# Designing a minibinder against a Rieske domain-containing protein

A phenylalanine, set in a loop just after a proline and two acidic residues, marked the site on this target, a Rieske domain-containing protein from Pseudomonadota. The binder was a 73-residue minibinder. Every structure and every effect on binding described here came from computation, not from experiment.

Target sequence: MSFERGIVLAQLDALQDPGALVVVPHPDEPFASILLTRKGDRIAAFRNKCPHAGYPLQRSDGRVMVQEGRYIVCAAHGASFGIEDGRCAGGPCNNGDALERIAIVVRDGVVRVA

Starting binder: NPDEDMFFYYVQQFVDYVNQPGRTPEKIKRFIRLAKEEMREFLENNDIDDEEIRRKFDEFFEFLDEVERLLSQ

Co-folded model of the target and the binder:
């Protein structure tokens, strides 16, 4: 599912630095979630589906595991992805696998779909 | 077991959705359609080896079908 341009994903200050947060932009589309990441001034967004098997990346408590401030770790099988580029960095993911990037803009402290 | 964890994930999403205030029969039926699409895509991309887990998915599809039928009366 593609996301409409301009949809608000989060307030910037809701993201820990470094950190990650799963959001559901449309309350009536619960399976269309987005993974937001932050490291310093670099904010990125990805579709919340692990490329290997399609699992959501967050733990059952909703938290996203960030390792060493550098990697997003999928809760299901432990595949790790670079926090900035979403590329497979280790674990049960193939070389060249990456989280699907969602284009965003950050303006006036608000993260939106671009 | 990650496959069984995904089964419980889908069940939990349904439970969470229907327990929110303001869920009309039409919204619940739409949620059921979306959940079935997601589960079908997951099952198409993953070979579930465990017959008990496959049966749980089959039973959940049947349960969702029955809920959808009841909401249409």

That phenylalanine, target Phe31, lay between two binder helices, surrounded by Tyr9, Tyr10 and Gln13 of helix 1 and by Ala35, Glu38 and the binder's own Phe31 of helix 2. The same target loop carried Pro27, Asp28, Glu29 and Pro30, while another supplied Lys49, Ala53, Tyr55 and Pro56. Each trial edited the running best, initially the starting design.

## Trial 1: Tyr10Leu, Glu38Ile, Phe42Val and Asn46Pro

These edits came out behind in the prediction and were dropped. Originally, binder Tyr10 and Glu38 touched target Phe31, Glu38 paired with target Lys49, Phe42 rested against target Tyr55, and Asn46 hydrogen-bonded to the target's Ala53 backbone. The variant could not be placed reliably. Losing aromatic surface and polar groups together may explain the result.

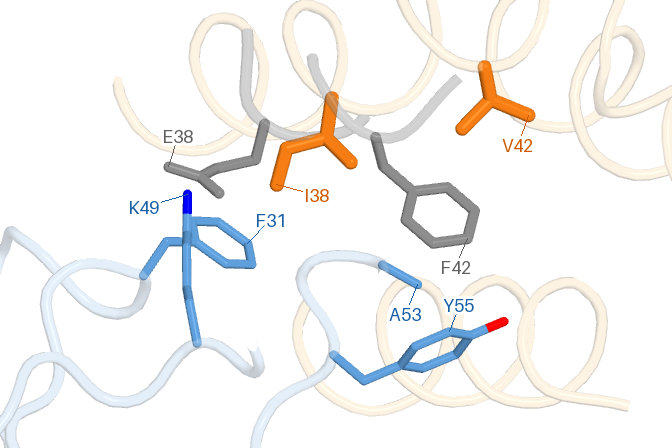
Glu38Ile and Phe42Val laid onto the earlier pose, with old side chains gray, new ones orange, and target Phe31, Lys49, Ala53 and Tyr55 blue. Each close-up shows one of several predicted models, with close polar atoms joined by dashes; some don't hold up in repeat predictions, and the text doesn't count them.

## Trial 2: Pro2Leu, Tyr17Met, Glu41Asp and Phe42Tyr

The prediction put this variant behind the running best. Binder Pro2 had lain against target Tyr55 and His77, and Phe42 against the same tyrosine. Methionine lacked the hydroxyl that Tyr17 offered target Asp28, and aspartate shortened the side chain reaching target Lys49. With no dependable model of the complex, no single edit could be blamed.

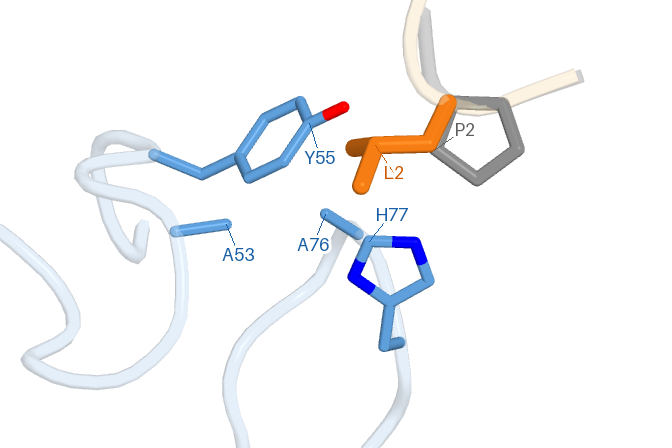
Pro2Leu laid onto the earlier pose, near target Ala53, Tyr55, Ala76 and His77.

## Trial 3: Tyr17Ser and Ala35Gln

This pair also fell behind in the prediction, and its placement was uncertain. Serine was perhaps too short to replace Tyr17's hydrogen bond to target Asp28, while a long, polar glutamine may have fitted poorly where alanine had met target Phe31.

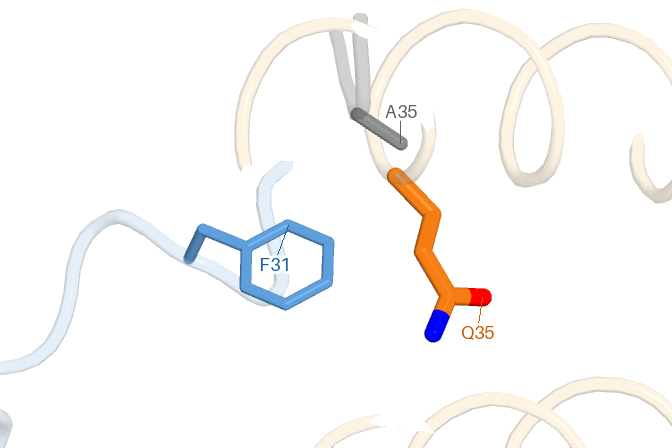
Ala35Gln beside target Phe31.

## Trial 4: Phe31Val, Leu34Phe, Ala35Val and Glu41Gln

Together, these helix 2 edits came out behind in the prediction. Binder Phe31 had covered target Pro30 and Phe31, Ala35 had touched that target ring, and Leu34 had only grazed the loop. The edits redistributed this bulk and removed the charge facing target Lys49, but no trustworthy structure showed which change mattered.

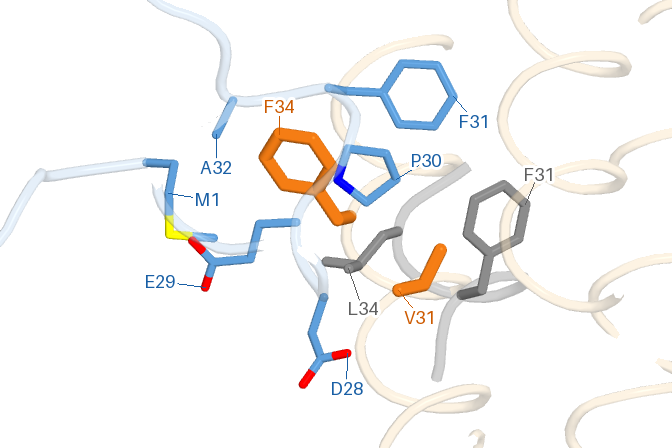
Binder Leu34Phe and Phe31Val beside target Asp28, Glu29, Pro30 and Phe31.

## Trial 5: Tyr17Phe and Arg30Lys

The variant finished level with the running best in the prediction and was not kept. Without its hydroxyl, binder residue 17 lost its hydrogen bond to target Asp28 and instead leaned against Asp28 and Pro30. Lys30 preserved the arginine's salt bridge to target Glu29, but not its hydrogen bond to the Asp28 backbone. Those hydrogen bonds seemed dispensable, or else the new packing offset their loss.

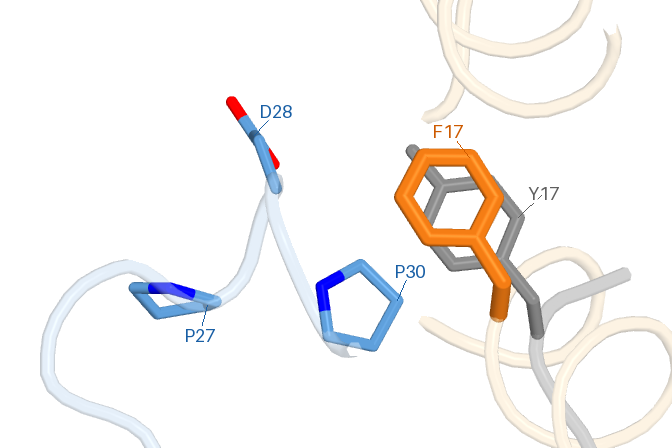
Tyr17Phe near target Pro27, Asp28 and Pro30.

## Trial 6: Tyr17Val, Gln20Arg, Phe31Leu and Leu34Met

This set came out ahead in the prediction and became the running best. In the loop between the binder's helices, Gln20 had made no lasting contact. Arg20 formed a salt bridge with target Asp28, lay along target Pro27 and hydrogen-bonded to its backbone, using both its long stem and its charged tip.

Val17 traded the tyrosine's hydrogen bond for contact with target Pro30, Leu31 stayed on Pro30 but left target Phe31, and the flexible Met34 settled against target Glu29. Binder Gln13 also reached Pro30, while Arg30 gained packing against Glu29 and lost its bond to the Asp28 backbone. Aliphatic groups around proline and a positive charge near aspartate made chemical sense, but this trial could not divide the credit.

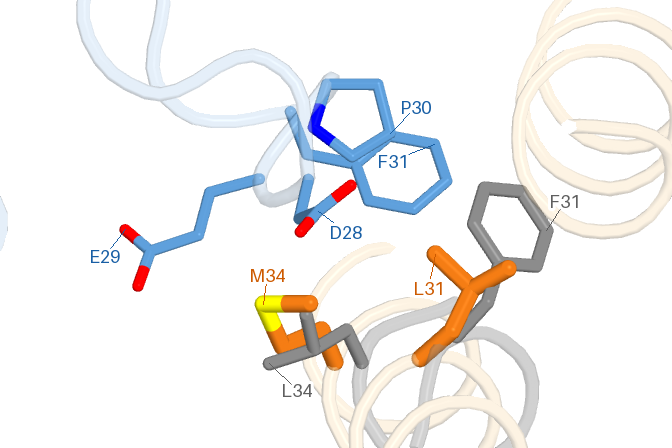
Binder Leu34Met and Phe31Leu beside target Asp28, Glu29, Pro30 and Phe31.

## Trial 7: Glu41Gln

Glu41Gln left the prediction about unchanged and was not carried forward. The helix 2 salt bridge to target Lys49 dwindled to a glancing contact from the neutral amide, and binder Arg30 lost its hold on target Glu29. Neither charge pair appeared essential, perhaps because water competes well for surface charges.

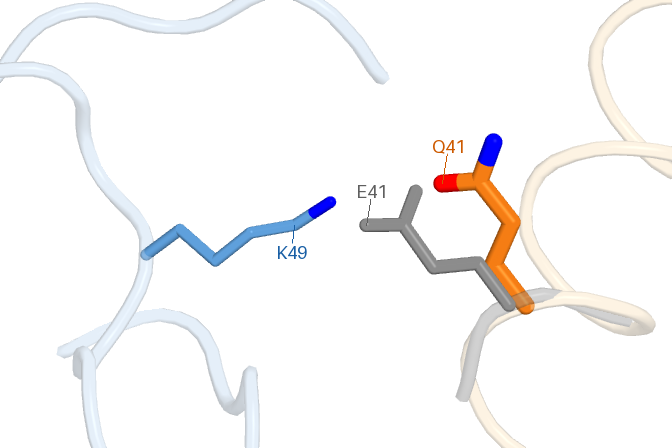
Glu41Gln near target Lys49.

## Trial 8: Tyr9Trp, Gln13Glu, Lys27Arg and Asn46Asp

In the prediction, this combination ended up behind. Binder Trp9 still met target Phe31 and Pro56, Glu13 still met Pro30 and Phe31, and Arg27, like the lysine, only brushed Asp28. Residue 46 switched its hydrogen bond from the target's Ala53 backbone to Tyr55. Binder Val17 gained contact with Asp28, but Arg20 and Arg30 lost their packing against target Pro27 and Glu29, respectively. Added negative charge near an acidic loop was one possible cost, though the contacts did not settle it.

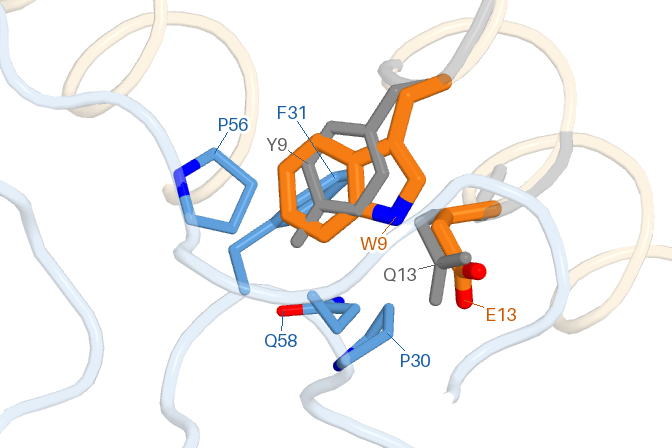
Tyr9Trp and Gln13Glu with target Pro30, Phe31, Pro56 and Gln58.

## Trial 9: Glu38Met

On its own, Glu38Met put the design behind in the prediction. The glutamate had rested against target Phe31, which might seem a good neighbour for methionine, yet the variant found no clear placement. The carboxylate may have mattered because target Lys49, its partner in the starting design, was nearby.

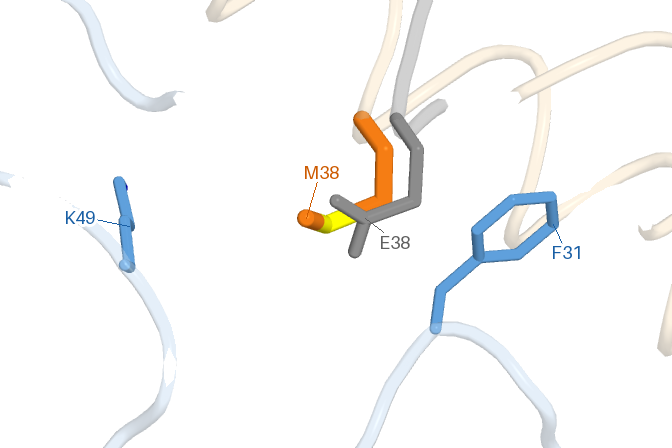
Glu38Met near target Phe31 and Lys49.

## Trial 10: Pro2Glu, Arg20Gln, Glu38Gln and Asn46Ser

These edits came out far behind in the prediction, with no reliable arrangement on the target. A charge replaced the proline that had nestled against target Tyr55, Ala76 and His77. The binder also gave up the arginine holding target Pro27 and Asp28, the acid beside target Phe31, and the asparagine reaching the Ala53 backbone. Changes across the whole interface probably added up.

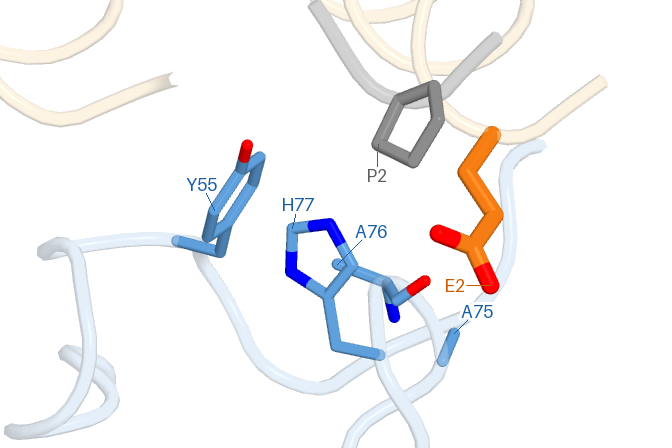
Pro2Glu near target Tyr55, Ala75, Ala76 and His77.

## Trial 11: Tyr9Ala

Tyr9Ala alone sent the design far behind in the prediction. This helix 1 tyrosine had spanned target Phe31 and Pro56, linking separate loops of the site. The variant could not be positioned with confidence, and a methyl group was presumably much too small to replace the ring.

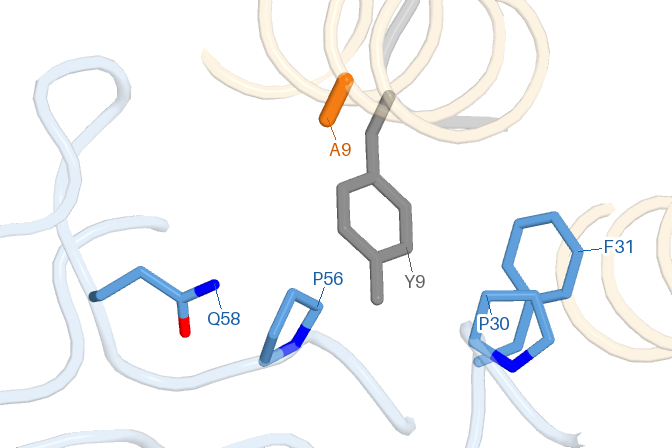
Tyr9Ala with target Pro30, Phe31, Pro56 and Gln58.

## Trial 12: Arg20Trp

The prediction placed Arg20Trp far behind the running best and left its geometry unresolved. Tryptophan offered ample surface for target Pro27, but no charge for Asp28 and less flexibility for reaching the backbone. The result suggested that arginine's charge and shape mattered more than bulk.

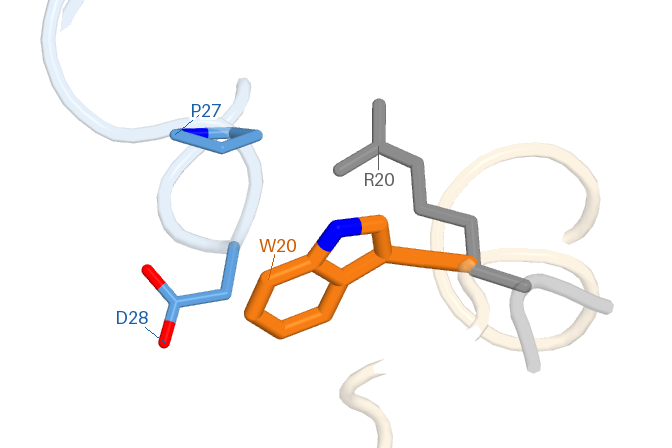
Arg20Trp beside target Pro27 and Asp28.

## Trial 13: Gln13Trp and Glu38Met

This pair landed far behind in the prediction, without a credible model of the complex. Binder Gln13 had fitted against target Pro30 and Phe31, and Glu38 against Phe31. Since Glu38Met alone had cost less, the tryptophan probably added harm, perhaps by crowding the target loop.

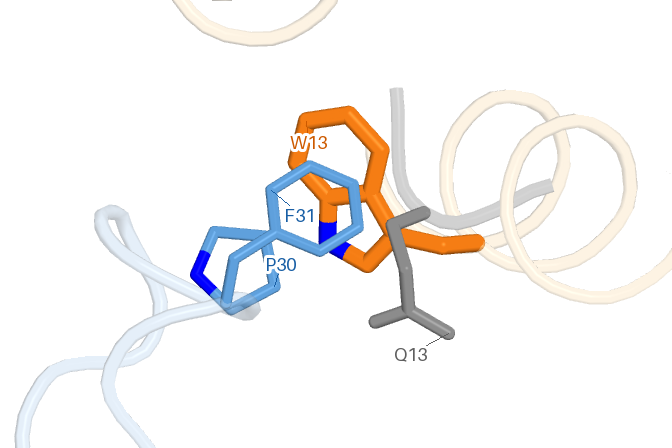
Gln13Trp beside target Pro30 and Phe31.

## Trial 14: Arg23Ala

Arg23Ala came out ahead in the prediction and was kept. The arginine, in the binder's loop, had formed a salt bridge with target Asp28, whereas alanine made no persistent contact. Binder Lys27 now lay against Asp28 and paired with its charge, while Arg30 lost its packing against target Glu29. Several basic side chains may have been competing for one aspartate, so that removing one let another settle.

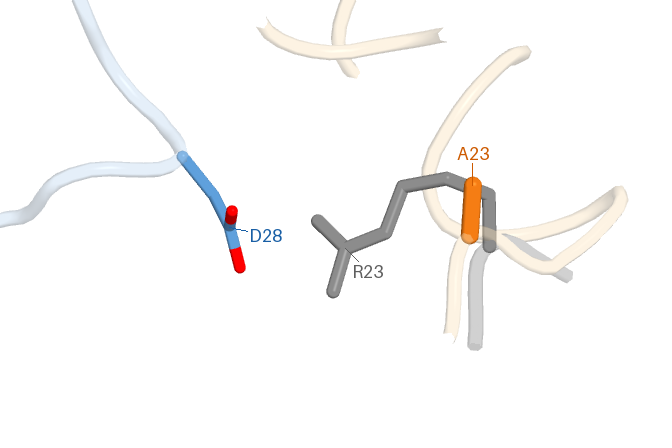
Arg23Ala near target Asp28.

## Trial 15: Asp3His and Tyr10Phe

These helix 1 edits drew level in the prediction and were set aside. Binder Asp3's hydrogen bond to target Tyr55 gave way to bonds from the backbone of His3 and Pro2, and Pro2 left target Ala76. Phe10 touched target Phe31 as the tyrosine had, so that contact did not require the hydroxyl.

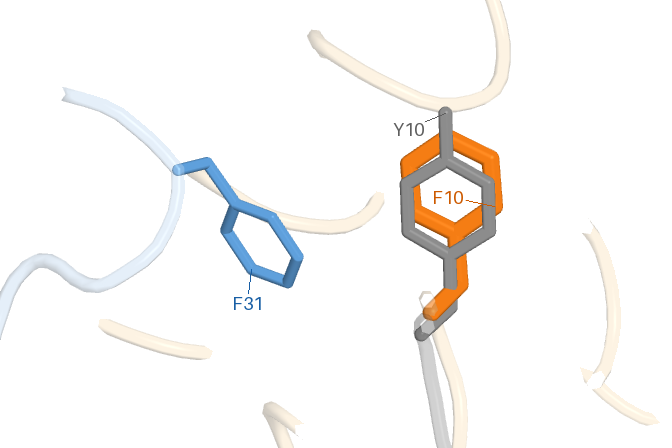
Tyr10Phe beside target Phe31.

## Trial 16: Asn45Met

With Asn45Met, the design was neither ahead nor behind in the prediction, so the asparagine stayed. At the end of helix 2, it had no stable partner on the target, whereas methionine reached target Ala53 and Gly54. These small residues perhaps offered too little surface to repay ordering a flexible side chain.

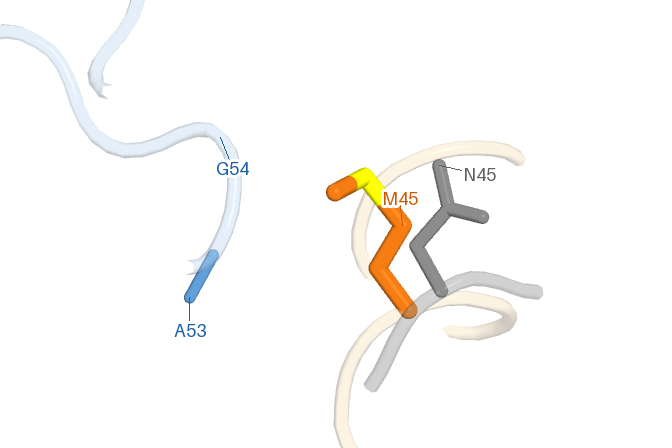
Asn45Met near target Ala53 and Gly54.

## Trial 17: Asp3Gln and Tyr10Phe

This pairing moved ahead in the prediction, and both edits were carried forward. Binder Gln3 only skimmed target Tyr55, giving up the aspartate's hydrogen bond, while Phe10 kept the contact with target Phe31. Comparison with trial 15 favored glutamine over histidine at position 3, but Tyr10Phe was never tested alone. The contacts did not explain the gain.

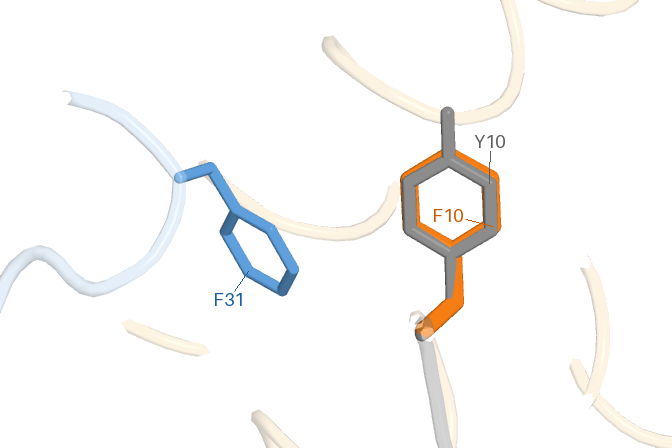
Tyr10Phe next to target Phe31.

## Trial 18: Tyr9Phe and Phe10His

The two ring edits came out far behind in the prediction. Binder Phe9 still touched target Phe31 and Pro56, and His10 still touched Phe31, so no lost contact accounted for the drop. The smaller, more polar histidine may have suited the target ring poorly, or Tyr9's hydroxyl may have mattered. The trial could not separate these possibilities.

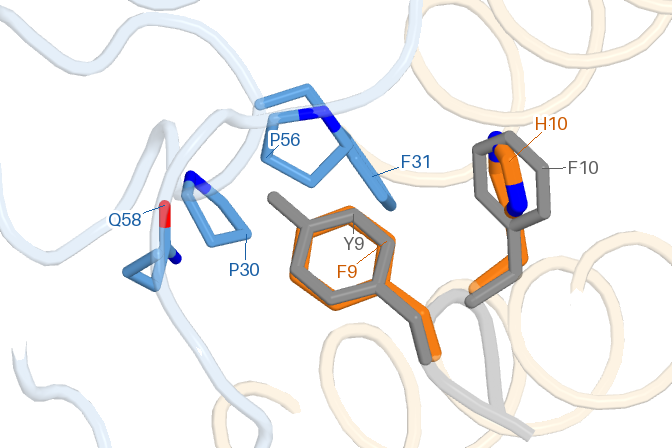
Tyr9Phe and Phe10His with target Pro30, Phe31, Pro56 and Gln58.

## Trial 19: Ala35Thr

Ala35Thr brought the design out ahead in the prediction and was retained. Like alanine, threonine sat against target Phe31, and its modest extra volume may have improved the fit. Glutamine and the similarly sized valine had appeared here in variants that fell behind, but always alongside other edits, so whether size or the hydroxyl helped remained open.

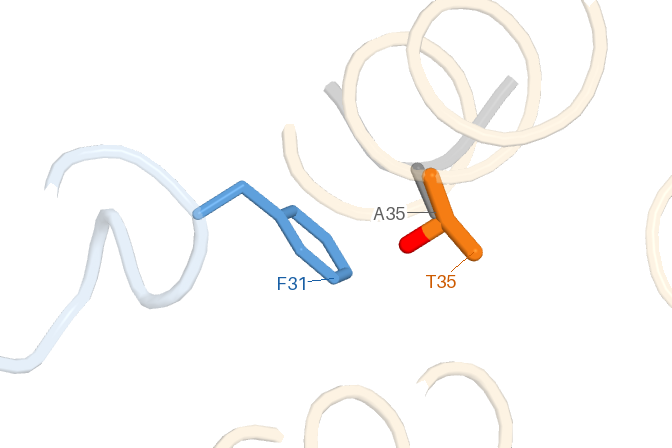
Ala35Thr beside target Phe31.

## The final design

The design from trial 19 was the overall best, far ahead of the start in the prediction and with a confidently modelled interface. It carried Asp3Gln, Tyr10Phe, Tyr17Val, Gln20Arg, Arg23Ala, Phe31Leu, Leu34Met and Ala35Thr.

Final binder: NPQEDMFFYFVQQFVDVVNRPGATPEKIKRLIRMTKEEMREFLENNDIDDEEIRRKFDEFFEFLDEVERLLSQ

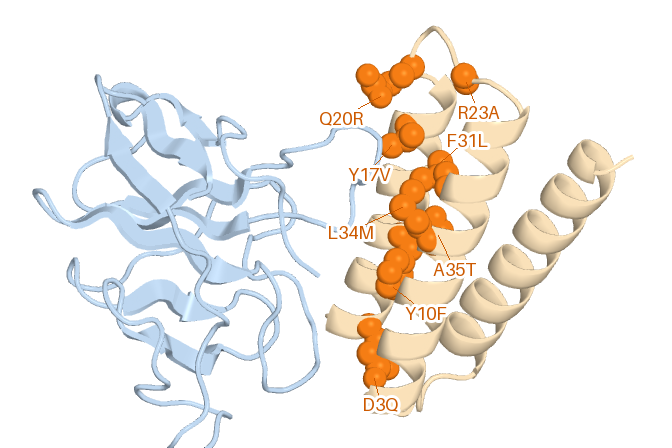
The final complex, with the target pale blue, the binder pale orange and side chains that differ from the start as orange spheres.

## What this target wanted from a binder

The predictions favored a close enclosure of target Phe31. On the binder, that meant tyrosine at position 9, also reaching target Pro56, phenylalanine or tyrosine at 10, glutamine at 13, threonine at 35 and glutamate at 38. Single edits supported the choices at 9, 35 and 38 most directly.

Along the target's acidic loop, they favored binder Arg20 and Lys27 facing Asp28, with a small, neutral residue at 23. Binder Val17 and Leu31 against target Pro30, and Met34 against Glu29, were supported only as part of a group. At the other end, binder Pro2, Met6 and Phe42 covered target Tyr55, and Asn46 held the Ala53 backbone, though none was tested alone.

The predictions argued against removing the ring at 9, placing tryptophan at 20 and probably at 13, using methionine at 38, or combining Phe9 with His10. Adding a contact at 45 or losing the salt bridge at 41 made little difference. Predicted binding appeared to depend most on the fit around target Phe31 and the placement of positive charge around target Asp28.